# Nanobody mutations against an SCP2 domain-containing protein

The target was an SCP2 domain-containing protein.

Target sequence: MAVDVQKWFNEDFGAGLGRHAEEVRKVGYKYQVNITGYGGGEWWVDTSALRVEQGSPGGADVTITMDSSTFAEVYDNPSQAMTRGFFAGHIKVIGSDSGKFADLLQLAKQ

Starting nanobody, numbered sequentially along the chain: EVQLVESGGGLVQPGGSLTLSCAASGFSVSDYHMAWYRQAPGKKRELVAAIFRSWSTNYMDSVKGRFTISRDNAKNSVYLQMNSLRAEDTAVYYCARVINSDGGLLSWGQGTLVTVSS

Structure prediction before any mutation:
């Protein structure tokens, strides 16, 4: 588990989305991502604006909540860990994502 | 009464194939996220494959390319096609439904045993 949650959400994620702007804009969702536990926080992910910003402004299409250790697993293997965590209750999802958040993470890591 | 009944398990040689079925009653499989889990002797029950209400699917790395989950709304059933079976696939396979909308509360079938042995 090597991901720095603060660095990822405050710096790397948005930069990664920008490198894949055309594909990211096709997602079209606004996400509220809440990471609990040590090093966590709240982030807004706007795929149309290609922005990841700290905060919780309201009005998200999808709200995703997990602790920081669970996020480390998701970072390493987004699609599998999102599914496993959701079924296990370690990841709470409000709204319908259809796997797009995991895809965004994979794109942003490239 | 809500029920999930698994069938199709059996003894198969390595490299062989099986189709597992999960017949649901008391609810529509189209309304829920569904999954297959398995439990090998002495191990914890683990997720194998999932099919979401959206028809999106997801697989554990150990089964990707070999297993396919599917759903038939007309028969109110979920399936797991298992190809290229290996000894490590030996387990009791369970059908599961996610009861709550935000995840984590599951109901289970009784399980069907798959043994992969020469």
């Amino acid at each position: 588990m090597a991901v720095d949650v603060q660095k990822w959400f405050n710096e790397d994620f948005g930069a990664g989305l920008g490198r894949h702007a055309e594909e990211v804009r096709k997602v079209g969702y606004k996400y509220q991502v809440n990471i609990t536990g040590y090093g966590g926080g709240e982030w807004w992910v706007d795929t149309s604006a290609l922005r990841v910003e700290q905060g919780s402004p309201g009005g998200a299409d999808v709200t995703i909540t997990m602790d920081s250790s669970t996020f480390a697993e998701v970072y390493d293997n987004p699609s599998q860990a999102m599914t496993r965590g959701f079924f296990a209750g370690h990841i709470k999802v409000i709204g319908s994502d259809s796997g797009k958040f995991a895809d965004l993470l994979q794109l942003a890591k490239q | 009464e809500v029920q999930l009944v698994e069938s199709g398990g059996g003894l198969v040689q390595p490299g062989g194939s099986l189709t597992l079925s999960c017949a649901a009653s008391g609810f529509s499989v189209s309304d829920y996220h569904m999954a297959w889990y398995r439990q090998a002797p002495g191990k914890k029950r683990e997720l194998v494959a999932a099919i979401f209400r959206s028809w999106s699917t997801n697989y554990m790395d150990s089964v990707k390319g070999r297993f396919t989950i599917s759903r038939d709304n007309a028969k109110n059933s979920v399936y797991l096609q298992m190809n290229s079976l290996r000894a490590e696939d030996t387990a009791v396979y369970y059908c599961a439904r996610v009861i709550n909308s935000d995840g984590g509360l599951l109901s289970w079938g009784q399980g069907t045993l798959v043994t992969v042995s020469s």

All structures and effects on binding described here came from computation rather than experiment.

## Candidate 1: D102Y

Once D102Y was made, the predicted interaction with the target was severely undermined. In the starting design, which served as the template, this CDR3 aspartate lay against target K92. With tyrosine, the nanobody could not be placed reliably. A small acid probably suited the positively charged lysine better than a bulky neutral ring did, and D102 was kept.

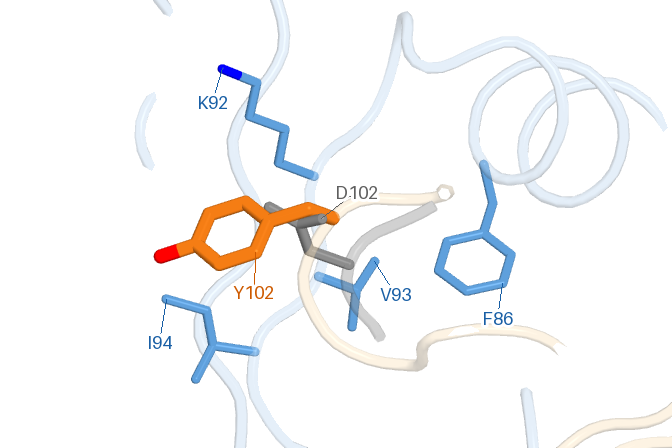
D102Y near target F86, K92, V93 and I94, with the old side chain gray, the new one orange and target residues blue. In every panel, a dashed line is a polar contact in that particular model; the description keeps to bonds found in a majority of the models.

## Candidate 2: Y59Q

The binder bearing Y59Q was predicted to stick to the target better than the template. The CDR2 tyrosine had only grazed target Q80, whereas glutamine hydrogen-bonded to it through its own backbone.

Elsewhere, binder N58 gained a hydrogen bond to the backbone of target S79, binder D61 settled against target Q80, and binder D102 formed a backbone-to-backbone bond with target V93. Since none of these gains used the glutamine side chain, the benefit may have come from a shift in how the nanobody sat. Y59Q entered the template.

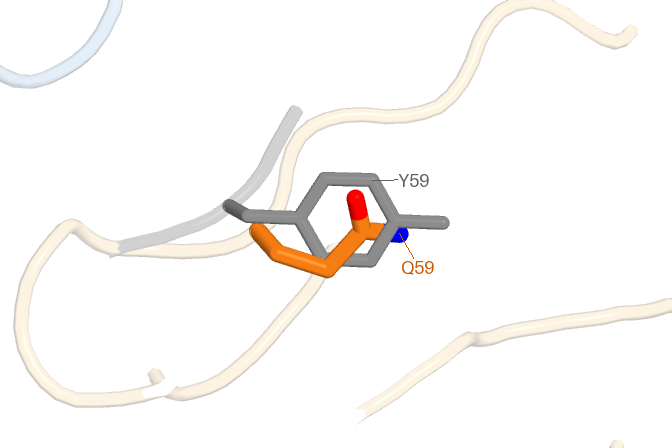
Y59Q, with no target residue close enough to be drawn.

## Candidate 3: A50T

The expected effect of A50T on affinity was strongly detrimental. The methyl group of this CDR2 alanine had rested against target F87, and the threonine variant gave no trustworthy complex. A branched, partly polar side chain probably crowded the space the target's ring occupied.

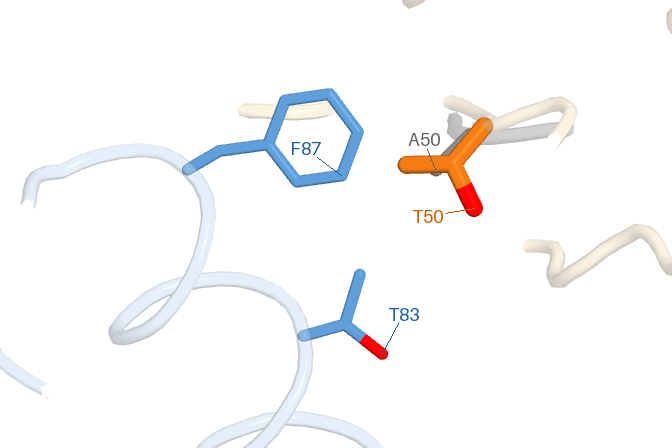
A50T beside target T83 and F87.

## Candidate 4: F52V

Following F52V, the modelled complex was much less stable. In CDR2, phenylalanine had packed against target T83 and F87; with valine, the binding arrangement became uncertain. Valine is also hydrophobic, so the loss suggested a need for the ring's reach and broad surface.

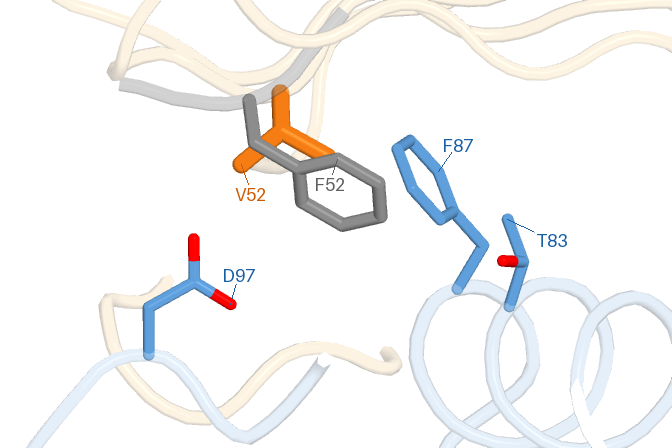
F52V with target T83, F87 and D97.

## Candidate 5: G103I

G103I greatly weakened predicted affinity for the target. The backbone of this CDR3 glycine had hydrogen-bonded to target K92, but no dependable placement emerged for the variant. Glycine allows backbone angles that β-branched isoleucine resists, so the loop may have lost its shape.

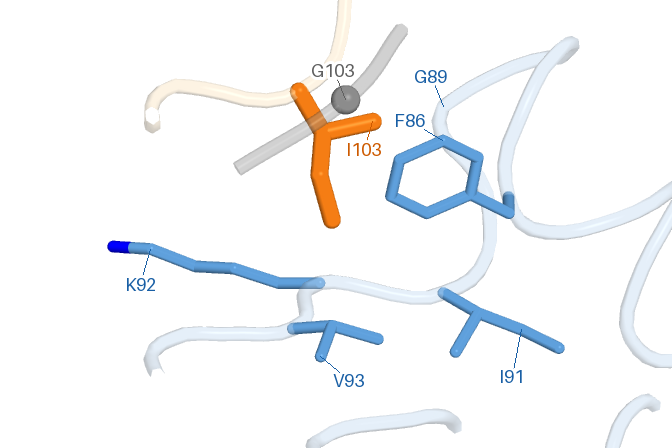
G103I amid target F86, G89, I91, K92 and V93.

## Candidate 6: D102Y on the Y59Q template

When D102Y was assessed in this background, its computed binding was far weaker than the template's. Binder D102 now both contacted target K92 and shared a backbone hydrogen bond with target V93. Tyrosine again left the complex poorly defined, so Y59Q had not made the substitution tolerable.

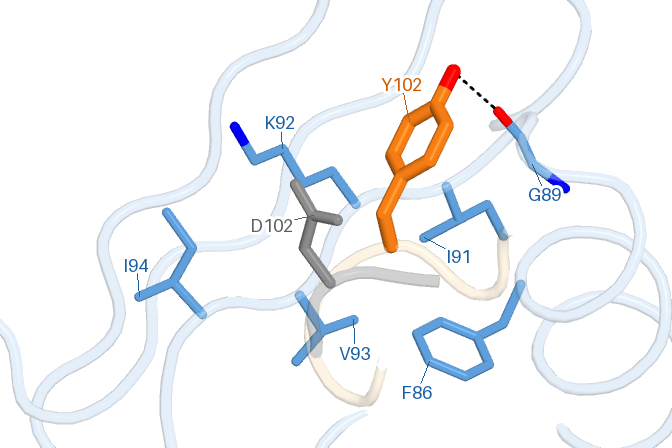
D102Y with target F86, G89, I91, K92, V93 and I94.

## Candidate 7: M34S

Once M34S was made, the predicted interaction was strengthened. Methionine and serine alike made only marginal contact with target F87, while binder S54 gained a hydrogen bond to target S98. This CDR1 position usually points into the nanobody's core, so a smaller residue might have let nearby loops adjust, although its own contacts did not explain the gain. M34S joined Y59Q in the template.

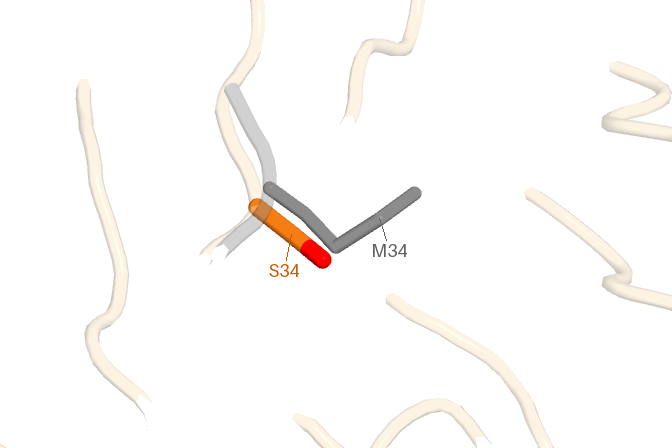
M34S, with no target residue near enough to appear.

## Candidate 8: G103N

The binder bearing G103N was predicted to hold the target far worse than the template. Glycine's backbone bond to target K92 gave way to a glancing contact with target G89. Binder Y37 left target F87, and the hydrogen bonds from binder S54 to target S98 and binder D102 to target V93 disappeared. Such scattered losses suggested that a change in the loop had disturbed the wider fit.

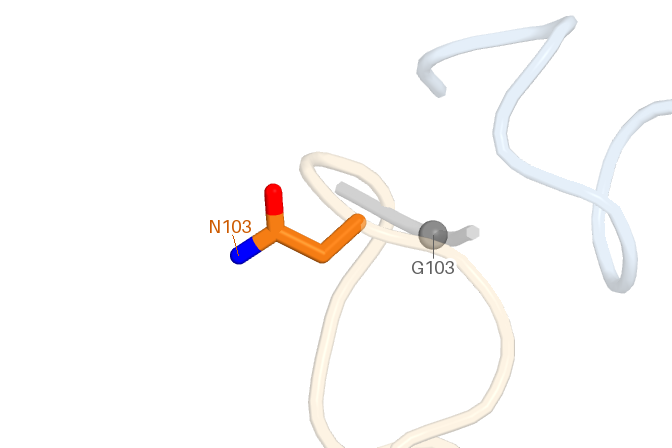
G103N, with the old binder laid onto the new pose and no target residue close enough to be drawn.

## Candidate 9: G103K

The expected effect of G103K on affinity was detrimental. Lysine likewise lost the bond to target K92 and merely brushed target G89. Binder F52 and S101 gained packing against target F86, but binder V98 lost it; binder Y37 also left target F87, and binder D102 lost its bond to target V93. Hydrophobic, polar and charged replacements had all fared worse, pointing to a need for glycine's small size or flexibility.

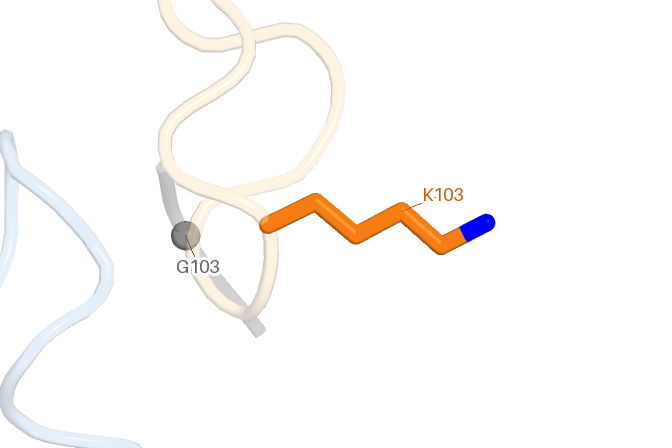
G103K, with the old binder overlaid on the new pose and no target residue near enough to show.

## Candidate 10: V98Y

Following V98Y, the modelled complex was far less stable. This CDR3 valine had nestled against target F86 and F87, and the tyrosine variant could not be positioned with confidence. A compact aliphatic group apparently fitted beside those rings where another ring could not.

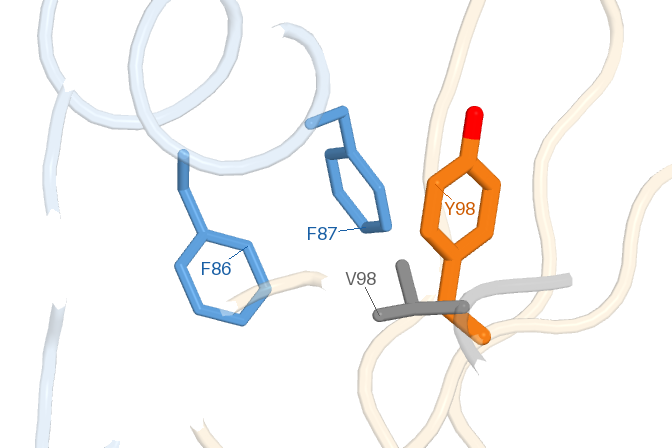
V98Y beside target F86 and F87.

## Candidate 11: H33F

H33F sharply weakened predicted affinity. The CDR1 histidine had leaned on target F86, whereas phenylalanine yielded no reliable binding geometry. An aromatic ring alone seemed insufficient. Histidine's smaller size or polar nitrogens may have mattered, but the contacts did not reveal which.

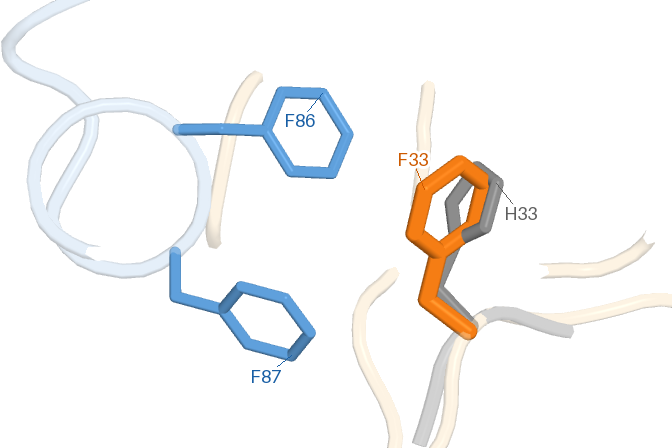
H33F near target F86 and F87, with the variant laid onto the earlier design's pose.

## Candidate 12: N58G

For the N58G variant, computed binding was much weaker than the template's. This CDR2 asparagine had hydrogen-bonded to target S79, including its backbone, and to target T83. Glycine scarcely reached that threonine. Binder F52 gained contact with target F86, but binder G103 lost its bond to target K92. Removing the amide, which can both donate and accept hydrogen bonds, probably released a polar anchor on the target helix.

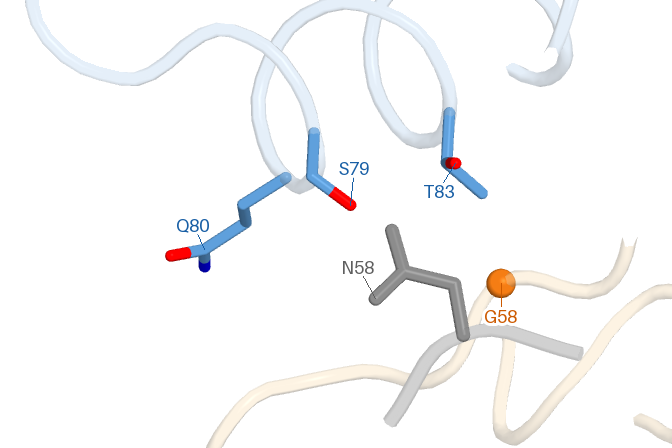
N58G with target S79, Q80 and T83.

## Candidate 13: G104E

Once G104E was made, the predicted interaction was undermined. The CDR3 glycine had bonded backbone to backbone with target F86, while glutamate found no lasting contact.

Binder L47 shifted from target R84 to F87, and hydrogen bonds appeared from binder N58 to target Q80 and binder S101 to target V93. However, binder Y37 parted from target F87 and binder F52 from target T83. Adding a side chain plausibly prevented the close approach that the original backbone bond required.

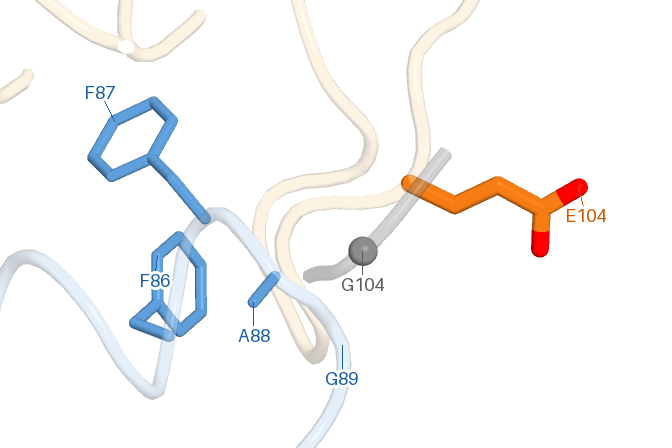
G104E beside target F86, F87, A88 and G89.

## Candidate 14: A35W

The binder bearing A35W was predicted to stick far worse than the template. Alanine in CDR1 had lain directly against target F87, and with tryptophan no convincing complex emerged. As at binder position 50, a small residue probably left room for the target's ring, which the large indole would have displaced.

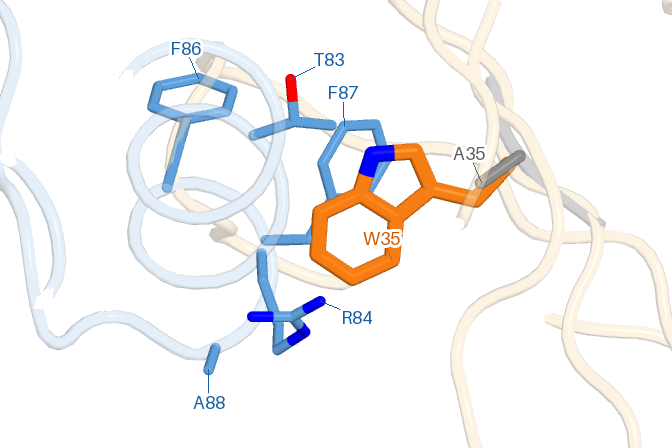
A35W with target T83, R84, F86, F87 and A88, the variant laid onto the earlier design's pose.

## Candidate 15: L105P

The expected effect of L105P on affinity was beneficial. The CDR3 leucine had made no persistent target contact, and proline only skimmed target K92. Around it, the backbone hydrogen bond to that lysine passed from binder G103 to G104. Binder H33 gained packing against target F87 and binder F52 against target F86, while packing was lost between binder Y37 and target F87 and between binder D102 and target K92.

Proline restricts backbone rotation and may have favored a loop shape that fitted the target better. L105P was carried forward with Y59Q and M34S.

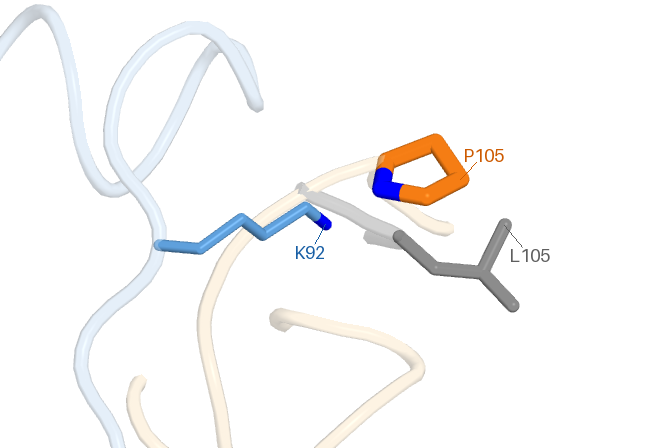
L105P near target K92.

## Candidate 16: S101M

Following S101M, the modelled complex was much less stable. This CDR3 serine had only lightly touched target F86 and V93, yet the methionine variant had no well-defined placement. Those faint contacts did not explain so large a loss, though the longer side chain may have lacked room.

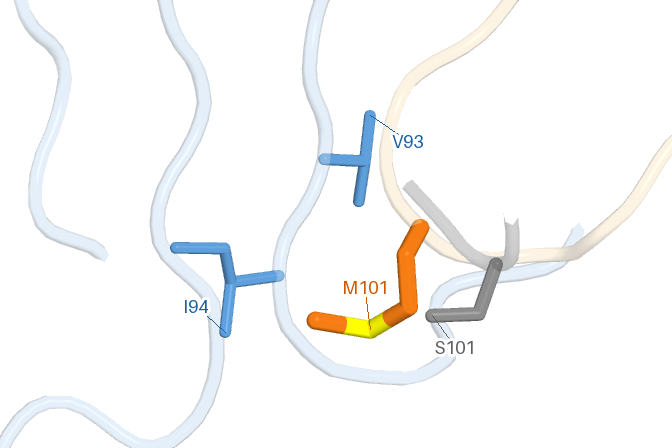
S101M beside target V93 and I94.

## Candidate 17: G104L

G104L greatly weakened predicted affinity. Glycine's backbone had hydrogen-bonded to target F86 and K92; leucine instead rested on target G89. Binder L47 again moved from target R84 to F87, and binder S101 gained a backbone bond with target V93. Meanwhile, binder M60 left target Q80, and binder D102 lost the salt bridge it made with target K92 in the template. The added hydrophobic contact apparently could not repay these losses.

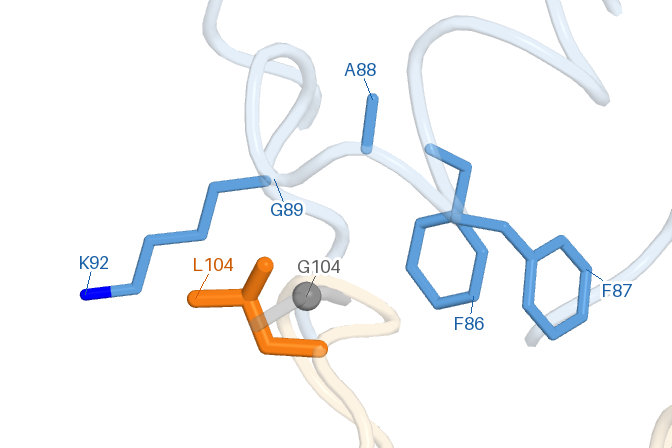
G104L amid target F86, F87, A88, G89 and K92.

## Candidate 18: G104S

When the G104S variant was assessed, its computed binding was far weaker than the template's. Where glycine had bonded to target F86 and K92, serine gave no structure reliable enough to interpret. That even a small residue fared badly, alongside glutamate and leucine, suggested that the position needed glycine itself.

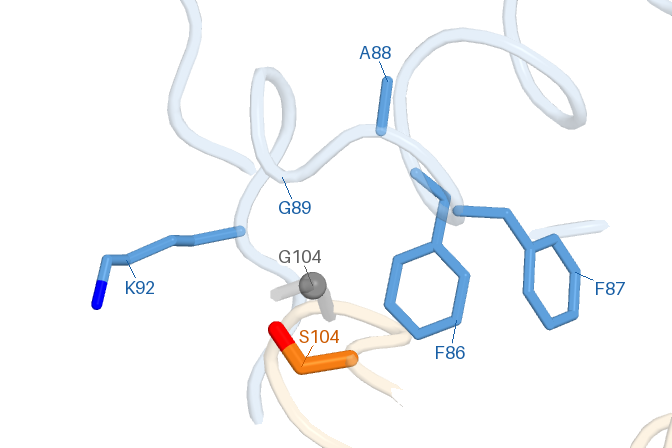
G104S with target F86, F87, A88, G89 and K92.

## Candidate 19: D102V

Once D102V was made, the predicted interaction was severely undermined. Aspartate had formed a salt bridge with target K92 and a backbone bond with target V93, whereas the valine variant could not be seated reliably. Valine and tyrosine differ greatly in size but both remove the carboxylate, making its loss a plausible common cause.

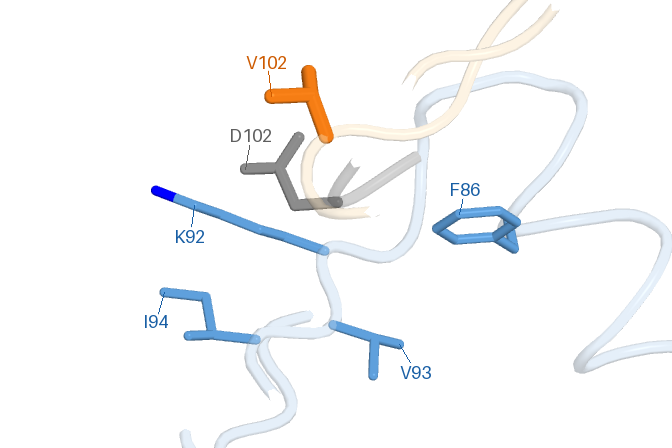
D102V near target F86, K92, V93 and I94.

## What the predictions favored

The best design combined M34S, Y59Q and L105P. It was predicted to bind far better than the starting nanobody, with moderate confidence in its modelled interface.

Final sequence: EVQLVESGGGLVQPGGSLTLSCAASGFSVSDYHSAWYRQAPGKKRELVAAIFRSWSTNQMDSVKGRFTISRDNAKNSVYLQMNSLRAEDTAVYYCARVINSDGGPLSWGQGTLVTVSS

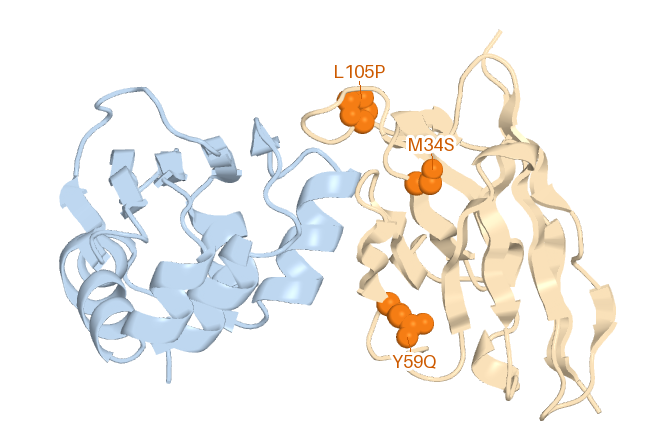
The whole final complex, with the target pale blue, the binder pale orange and side chains that differ from the start as orange spheres.

The predictions favored a close-fitting cradle for target F86 and F87. Binder H33, F52 and V98 contacted both rings, while binder A35, A50 and L106 met the latter. The preferred pattern was alanine at 35 and 50, compact valine at 98, histidine at 33 and a large aromatic at 52.

Along the same target helix, binder N58 supplied an amide for target S79 and T83, and binder Q59 and D61 hydrogen-bonded to target Q80. Hydrophobic binder L47 and M60 covered target T83 and R84, though neither was varied. Serine at binder position 34 seemed to help indirectly.

In CDR3, the predictions favored a small S101, an acidic D102 facing target K92, glycines at 103 and 104, and proline at 105, with the loop's backbone bonding to target F86, K92 and V93. They disfavored crowding the target's phenylalanines, trimming binder F52 or N58, removing the charge at binder position 102, and giving either glycine a side chain.